# Reading a charged, greasy patch: a nanobody against a META domain protein

The target is the META domain-containing protein from the marine bacterium Dokdonia sp. Hel1_53, and the binder is a nanobody of 112 residues. The site poses a mixed chemical problem. Strand residues R33 and R34 bring positive charge, and K64 adds more from a loop. Close by lie greasy L32 and L61, small A59 and A62, and exposed backbone that wants hydrogen-bonding partners. D29 is a lone acid at one edge. A binder has to cover the greasy parts without leaving the charged and polar ones unsatisfied.

Target sequence: MGPRFAGYFTITQLGDKTLMTNRPTFNIDNQLRRIQGFAGCNTYNAAFTEGGGKLEIVAPLATKKACADGMDIEQKFTEALPKVNAFTIEKNILILFDKERNVLLKAKPTDI

Starting nanobody sequence: EVQLVESGGGLVQAGGSLRLSCVASGITISSTFMAWYRQPPGNERDWVATILDDQTAYADSVKGRFTVSRDNAKNTLYLQMNSLEPEDTATYYCWDFGSKIWGQGTLVTVSS

Predicted complex (target, then binder):
Amino acid sequence: MGPRFAGYFTITQLGDKTLMTNRPTFNIDNQLRRIQGFAGCNTYNAAFTEGGGKLEIVAPLATKKACADGMDIEQKFTEALPKVNAFTIEKNILILFDKERNVLLKAKPTDI
Amino acid sequence: EVQLVESGGGLVQAGGSLRLSCVASGITISSTFMAWYRQPPGNERDWVATILDDQTAYADSVKGRFTVSRDNAKNTLYLQMNSLEPEDTATYYCWDFGSKIWGQGTLVTVSS
């Protein structure tokens, strides 16, 4: 049985860009089938389904404030969510893929 | 102390309608992510609907049949359920993402 889609992650790479600031997060509750977190400026909440390494993220809702920084990151993060088709967690690195197996993002465990 | 109290469940024939209520106390629900979940007998809780301000989202299985809404003056979350099917039989819970509090649930039984 492979790893469940669960845990707390901070995005370090979004598309081909390494992120140093305004990094989105995944707070993943597999029992509730929910993802919550920071999207770059706003907070968001989405549902998901997963099985056998497949993943679908659905119905994201987000707060609607404006920020001086992070809006471009938030836009790219938000555009990536509906493209997600699969995930892996290897050596504590989360990677999300689209349906063509292109990497959409990479994330490491959130430091607490 | 935060409490969520669901009501409005009952026995209804397939094709019928019910309106569930979730009355909140100890929090103001107007600016928080709220959700309805349901737990069919012997199964895990499944997401049904989420609301934030005027934004709503629904599981595919209930789209077009269920409507989530909120009355901020009464601090109450609603779920209008139409065209009920036997597969909708479950205990329905409201959930507040901010306080991470469940209600006690209200049972909906849909007979064929």

In the starting model, the binder's F33 (in the first binding loop, CDR1) packs on the target's Y44, N45, L61 and A62. CDR2 supplies T50, L52, Q55 and A57, while CDR3 supplies W95 and F97. Framework residues Y37, W47 and W102 also touch the target.

Structures and outcomes alike are computed, not measured: each effect comes from comparing how a structure prediction model rates the interface with and without the edit. Each mutant below is built on the best design so far.

## T50K

Should T50K, a CDR2 edit, be considered a gain-of-binding variant?

Prediction: No, it loses binding, by a wide margin. The best design so far stays as it is.

T50 hydrogen-bonds to the target's R34 and packs on L61. With K50 the model finds no dependable placement, so the new contacts can't be read. A likely reason is like charge: lysine brings a second positive group towards R34.

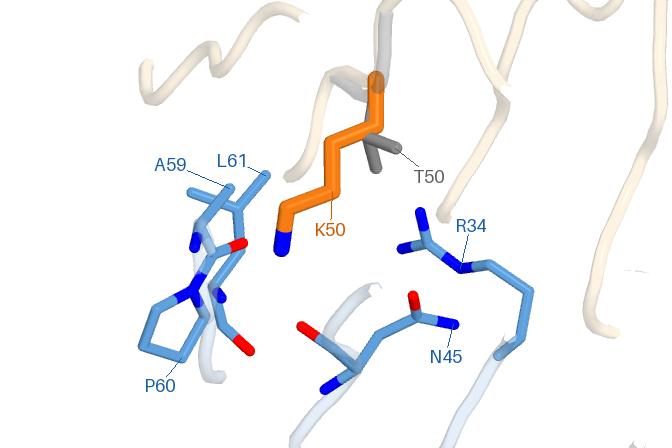
Close-up of T50K laid onto the earlier design's pose, with the old side chain gray, the new one orange and the target's R34, N45, A59, P60 and L61 blue. The close-ups each come from a single predicted structure, whose polar contacts are dashed; a bond that most other predictions lack is treated as absent in the text.

## I29F, L52A, Q55R

How does combining I29F in CDR1 with L52A and Q55R in CDR2 change affinity for the target?

Prediction: Probably lowers it, so the mutant is set aside.

Position 29 has no steady target contact before or after. L52 packs on A62 and T63, but A52 only grazes L61. Q55 packs on L61 and K64 and hydrogen-bonds to the backbone of A62; R55 keeps only the K64 contact, now with like charges close together. Y37 also loses its packing on L32 and R34, while F33 gains T63. Lost greasy surface and charge repulsion may both contribute, but the edits can't be separated.

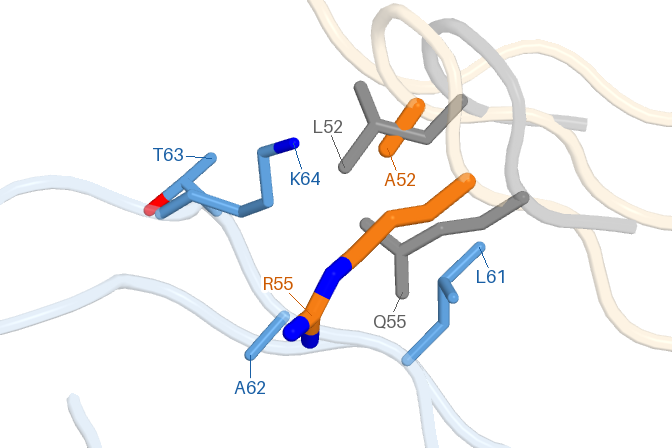
Close-up of Q55R and L52A beside the target's L61, A62, T63 and K64.

## F97T

Is F97T, in CDR3, likely to make the binder stickier toward the target?

Prediction: No, likely less sticky. The best design so far is unchanged.

F97 lies across the target's R34, Q36 and N45. T97 gets no confident placement in the model. Threonine is smaller and more polar than phenylalanine, so it probably covers too little of this surface.

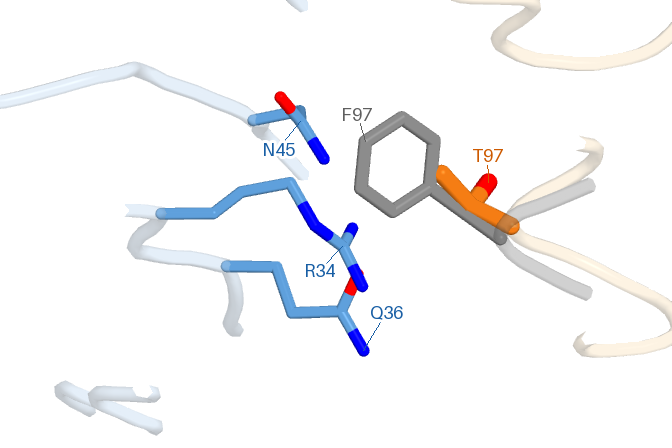
Close-up of F97T beside the target's R34, Q36 and N45.

## Q55Y

Predict the consequence of Q55Y, in CDR2, for target engagement.

Prediction: Probably much weaker engagement, and the edit is not kept.

Q55 does two jobs: its side chain hydrogen-bonds to the backbone of A62, and it packs on L61 and K64. The model can't place Y55 reliably. The bulk of the tyrosine ring may be hard to fit where the slimmer glutamine sat.

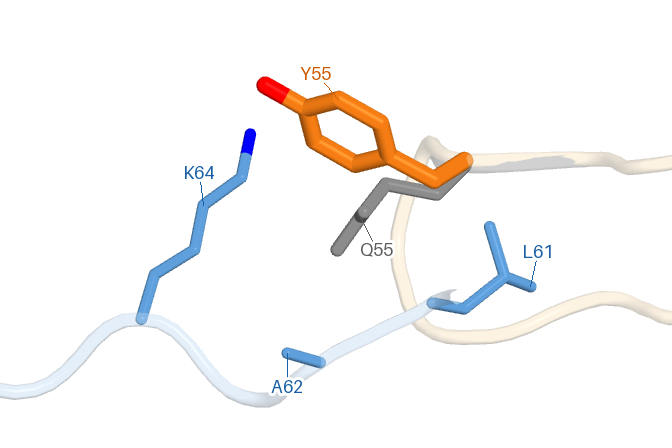
Close-up of Q55Y laid onto the earlier design's pose, beside the target's L61, A62 and K64.

## F33G, T50L, T56S

In which direction do F33G in CDR1 and T50L and T56S in CDR2 together push binding?

Prediction: Downward, and far. The best design so far stands.

F33 packs on four target residues, T50 reaches R34 and L61, and T56 only brushes L61. None of the replacements is placed with confidence. Glycine has no side chain to fill the space of a phenylalanine, which probably hurts, and leucine can't hydrogen-bond to R34 through its side chain. The trial doesn't show how the blame divides.

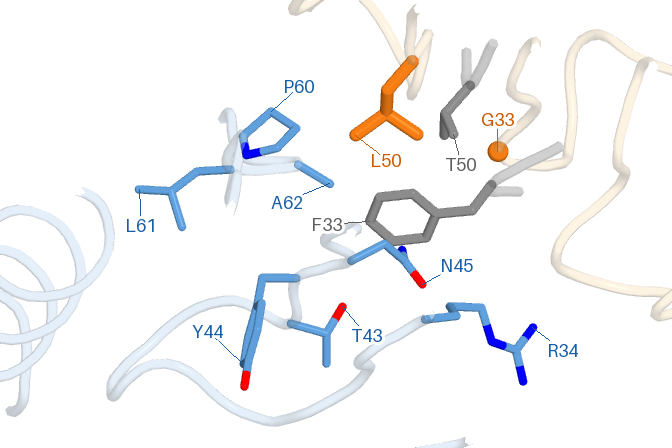
Close-up of F33G and T50L beside the target's R34, T43, Y44, N45, P60, L61 and A62.

## W95I

Should W95I, in CDR3, be considered a gain-of-binding variant?

Prediction: Yes, it gains binding. The mutant becomes the best design so far.

W95 packs on the target's L32, whereas I95 touches it only lightly. Meanwhile the binder's Y37 trades its packing on R34 for a hydrogen bond to it. Perhaps the smaller side chain leaves Y37 freer to make that bond, though the contacts alone don't prove it.

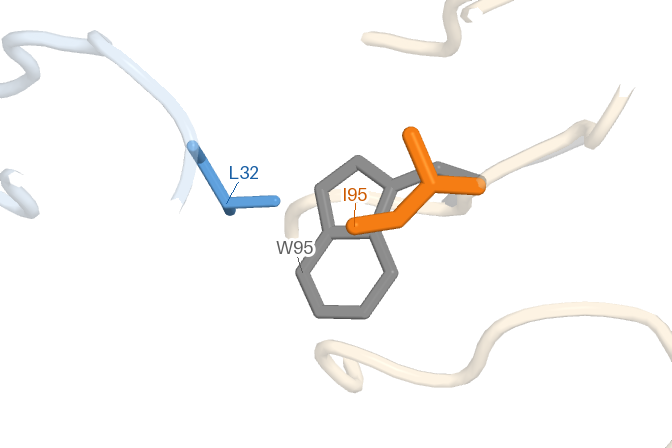
Close-up of W95I beside the target's L32.

## T56D

How does T56D, in CDR2, change affinity for the target?

Prediction: Probably leaves it about unchanged, so the edit is not carried forward.

Both T56 and D56 make only a faint contact with the target's L61. Around them, F33 gains packing on T43 and A57 loses packing on L61. The simplest inference is that position 56 sits too far out for its chemistry to matter much.

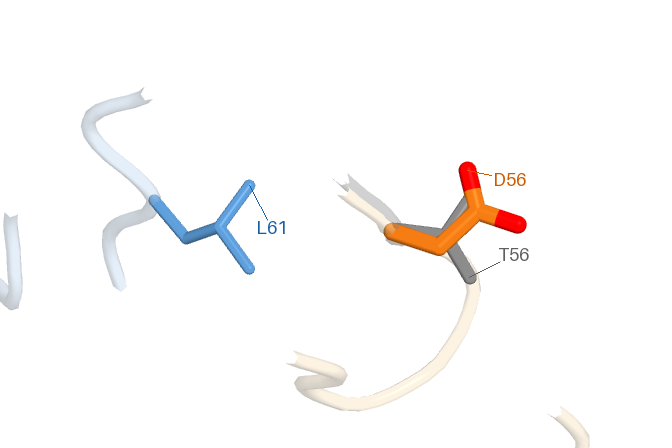
Close-up of T56D beside the target's L61.

## Q55E

Is Q55E likely to make the binder stickier toward the target?

Prediction: No, likely less sticky. The best design so far keeps Q55.

E55 gains a salt bridge with the target's K64 and still packs on it, but gives up the hydrogen bond to the backbone of A62 and the packing on L61. F97 also loses Q36. Apparently one new charge pair doesn't repay what the neutral glutamine was doing.

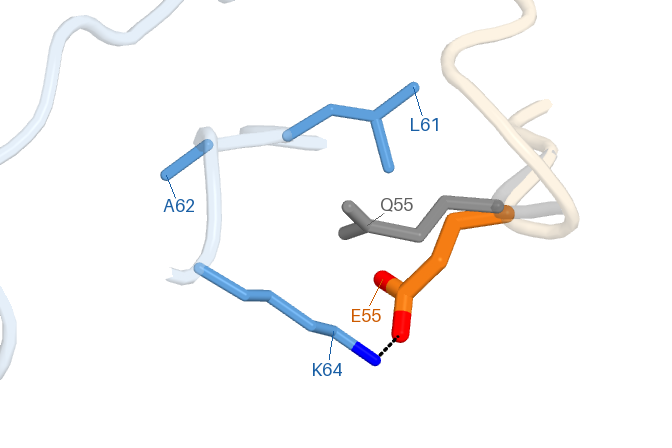
Close-up of Q55E beside the target's L61, A62 and K64.

## T50E

Predict the consequence of T50E for target engagement.

Prediction: Probably much weaker engagement, and T50 stays.

This is a puzzle. T50 hydrogen-bonds to the target's R34, and an acid there might be expected to pair with that positive charge. Yet the model finds no trustworthy placement for E50, and the contacts don't explain why.

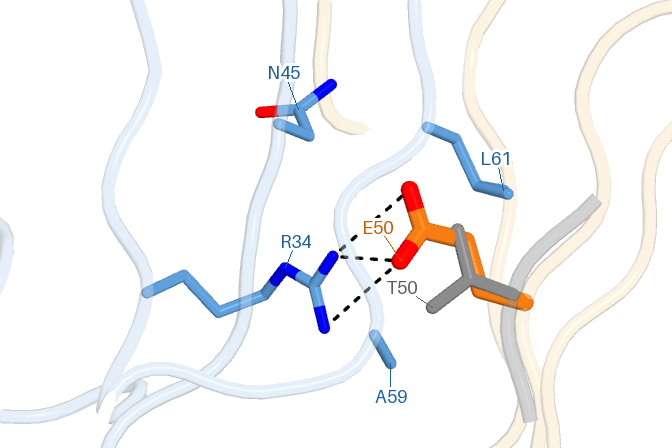
Close-up of T50E beside the target's R34, N45, A59 and L61.

## I95R

In which direction does I95R, in CDR3, push binding?

Prediction: Sharply downward. The best design so far keeps I95.

I95 rests lightly against the target's L32, and R95 has no confident placement. Setting a charged side chain against a greasy leucine is probably unfavorable.

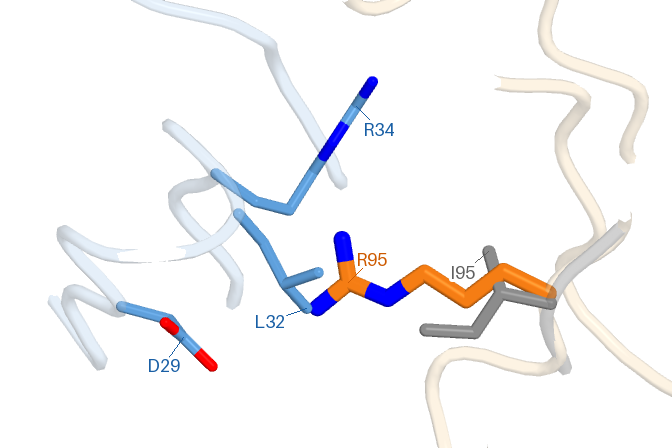
Close-up of I95R laid onto the earlier design's pose, beside the target's D29, L32 and R34.

## Q55R, K100R

Should Q55R in CDR2 with K100R in CDR3 be considered a gain-of-binding variant?

Prediction: No, it loses binding, and the pair is dropped.

R55 keeps the hydrogen bond to the backbone of A62 but loses L61 and puts its charge near K64. K100 only grazes the target's Y8; R100 forms a salt bridge with D29, though it also lies near R34, another positive charge. Contacts to R34 from Y37, W47 and T50 disappear. Charge repulsion is a plausible cause, but the trial can't say which edit costs more.

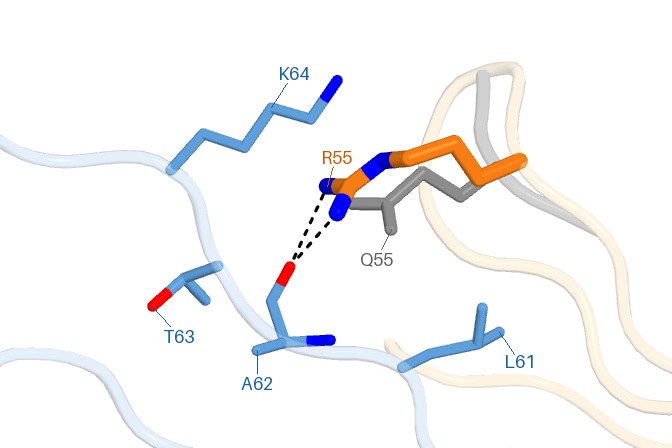
Close-up of Q55R beside the target's L61, A62, T63 and K64.

## F97L, K100R

How does pairing F97L with K100R, both in CDR3, change affinity for the target?

Prediction: Probably raises it. Both edits are carried forward.

L97 packs on R34 alone, giving up Q36 and N45. R100 makes a salt bridge with D29 and packs on L32. Elsewhere there are losses: Y37's hydrogen bond to R34, W47's packing on R34 and A57's on L61. The new opposite-charge pair may help outweigh these, but neither edit is tested alone, so neither earns the credit.

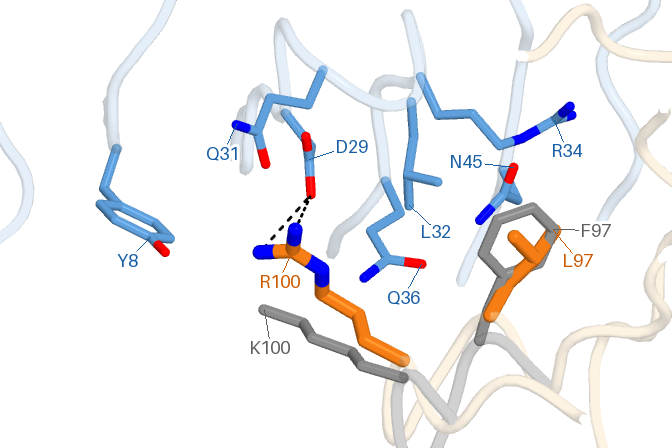
Close-up of F97L and K100R beside the target's Y8, D29, Q31, L32, R34, Q36 and N45.

## Q55Y, on the new background

Is Q55Y likely to make this newer binder stickier toward the target?

Prediction: No, likely far less sticky. Q55 stays once more.

Here Y55 is placed, but merely skims L61, without glutamine's hydrogen bond to A62 or its packing on K64. W47 and A57 both lose A59, and F33's gain of T43 doesn't compensate. As before, tyrosine's bulk is a reasonable suspect.

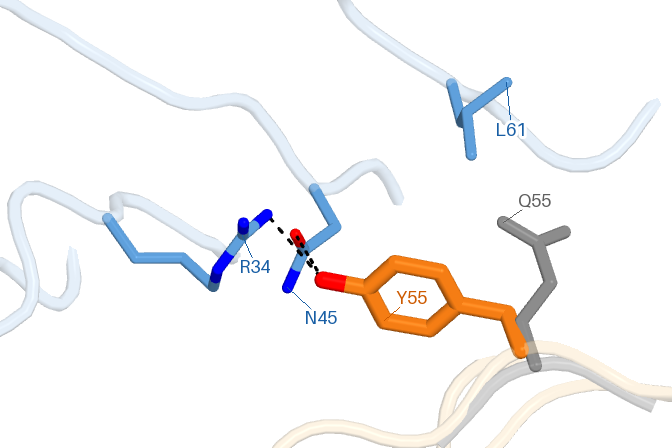
Close-up of Q55Y, with the old binder laid onto the new pose, beside the target's R34, N45 and L61.

## Q55R, S99R, R100K

Predict the consequence of Q55R in CDR2 with S99R and R100K in CDR3 for target engagement.

Prediction: Probably weaker engagement, so all three edits are left behind.

R55 again holds the backbone of A62 while losing L61 and crowding K64 with like charge. Position 99 has no steady contact either way. K100 keeps the salt bridge with D29 but not the packing on L32. Y37 gains packing on R34, and A57 on L61. Repulsion at K64 is a likely contributor, not an isolated cause.

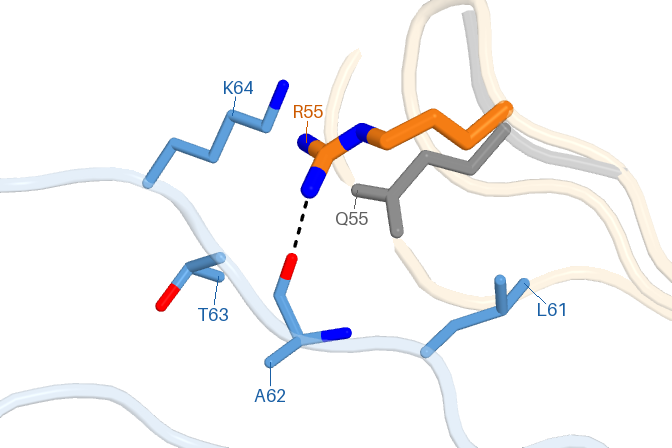
Close-up of Q55R beside the target's L61, A62, T63 and K64.

## L52N, I95Y

In which direction do L52N in CDR2 and I95Y in CDR3 push binding together?

Prediction: Downward, by a large step. The best design so far is untouched.

L52 packs on the target's L61, A62 and T63, and I95 packs on L32. Neither replacement is placed with confidence. Polar asparagine is probably a poor match for the greasy surface under L52, but the share due to Y95 is unknown.

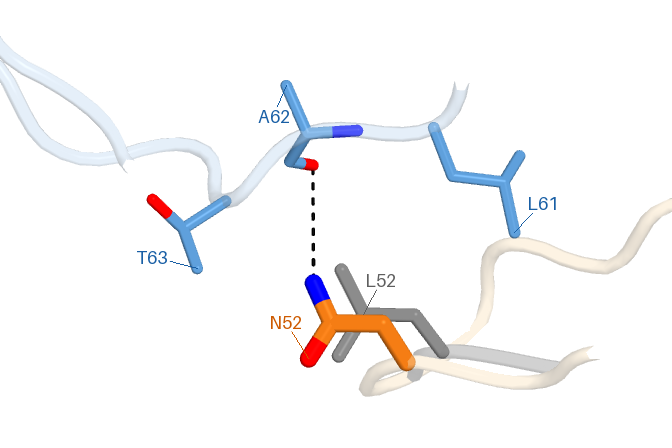
Close-up of L52N beside the target's L61, A62 and T63.

## T50E, A57G, R100K

Should T50E and A57G in CDR2, with R100K in CDR3, be considered a gain-of-binding variant?

Prediction: Yes, it gains binding. The triple mutant becomes the best design so far.

E50 now forms a salt bridge with the target's R34 and still packs on L61. G57 loses A57's packing on A59, and W47 loses A59 too. K100 keeps both the salt bridge with D29 and the packing on L32, and Y37 regains a hydrogen bond to R34. Opposite charges at E50 and R34 probably help, yet T50E failed alone on an earlier background. Its companions or the changed background must matter, and the trial doesn't say which.

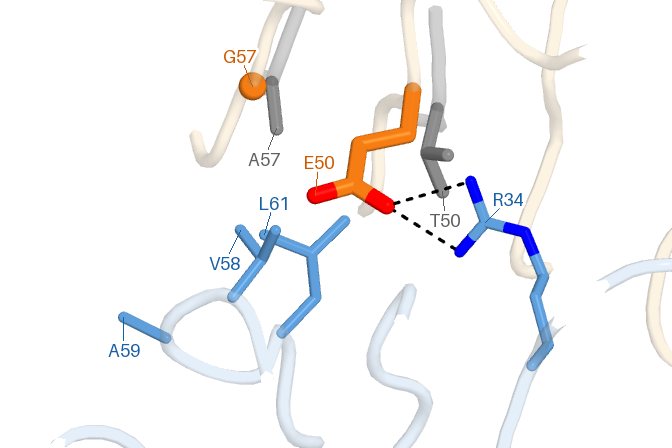
Close-up of T50E and A57G beside the target's R34, V58, A59 and L61.

## E50D

How does E50D change affinity for the target?

Prediction: Probably lowers it. The best design so far keeps E50.

D50 retains the salt bridge with R34 and the packing on L61, and Y37 even gains packing on R34. The listed contacts therefore don't explain the drop. Aspartate's shorter side chain may simply suit the spot less well.

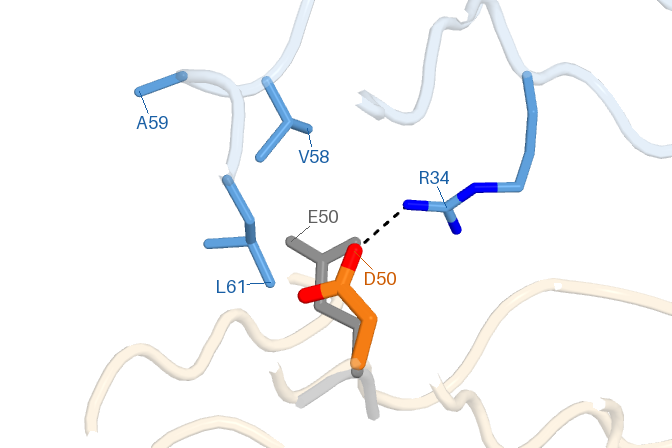
Close-up of E50D beside the target's R34, V58, A59 and L61.

## The overall best

The best design overall is the T50E, A57G, R100K mutant. It differs from the start by T50E, A57G, W95I and F97L, since position 100 has returned to lysine. It is predicted to be far better than the starting nanobody.

Final nanobody sequence: EVQLVESGGGLVQAGGSLRLSCVASGITISSTFMAWYRQPPGNERDWVAEILDDQTGYADSVKGRFTVSRDNAKNTLYLQMNSLEPEDTATYYCIDLGSKIWGQGTLVTVSS

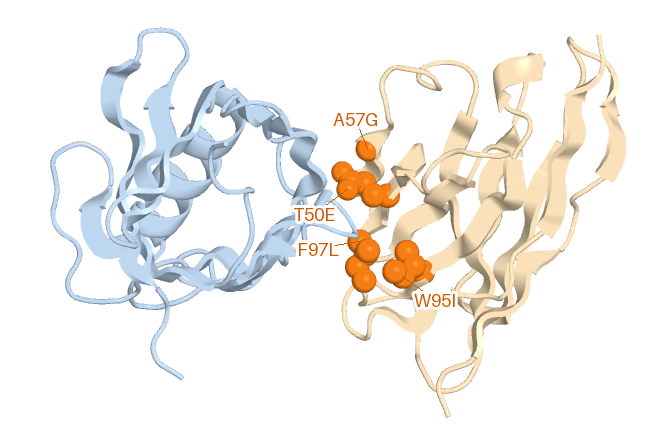
The whole final complex, with the target pale blue, the binder pale orange and the side chains that differ from the start shown as orange spheres.

## What this target wants from a binder

The predictions favor a greasy core with well-placed polar contacts around it. F33 and L52 cover L61, A62 and T63, and F33 also reaches Y44 and N45. Large greasy side chains look right at both positions, although their replacements were only tried alongside other edits.

Position 55 gives the steadiest lesson: keep glutamine, which bonds to the backbone of A62 and packs on K64. Glutamate and tyrosine each lose on their own, and arginine loses in every combination tried.

At position 50, glutamate facing R34 is favored in the final setting, and aspartate is a weaker stand-in. That preference depends on context, because glutamate failed earlier. Avoid lysine there.

At position 95, isoleucine against L32 is preferred to tryptophan, and arginine is to be avoided. Position 97 wants a greasy side chain over R34: threonine loses, while leucine succeeds in a pair. At position 100, a positive side chain can reach D29, though its own worth is never isolated.

Framework residues help too. In the final model, E44 and D46 form salt bridges with R33, and Y37 hydrogen-bonds to both R34 and the backbone of L32. Position 56 seems to matter little. Above all, the predictions advise against adding positive charge beside R34 or K64, and against trading a well-fitted neutral contact for a charge pair without checking what is lost.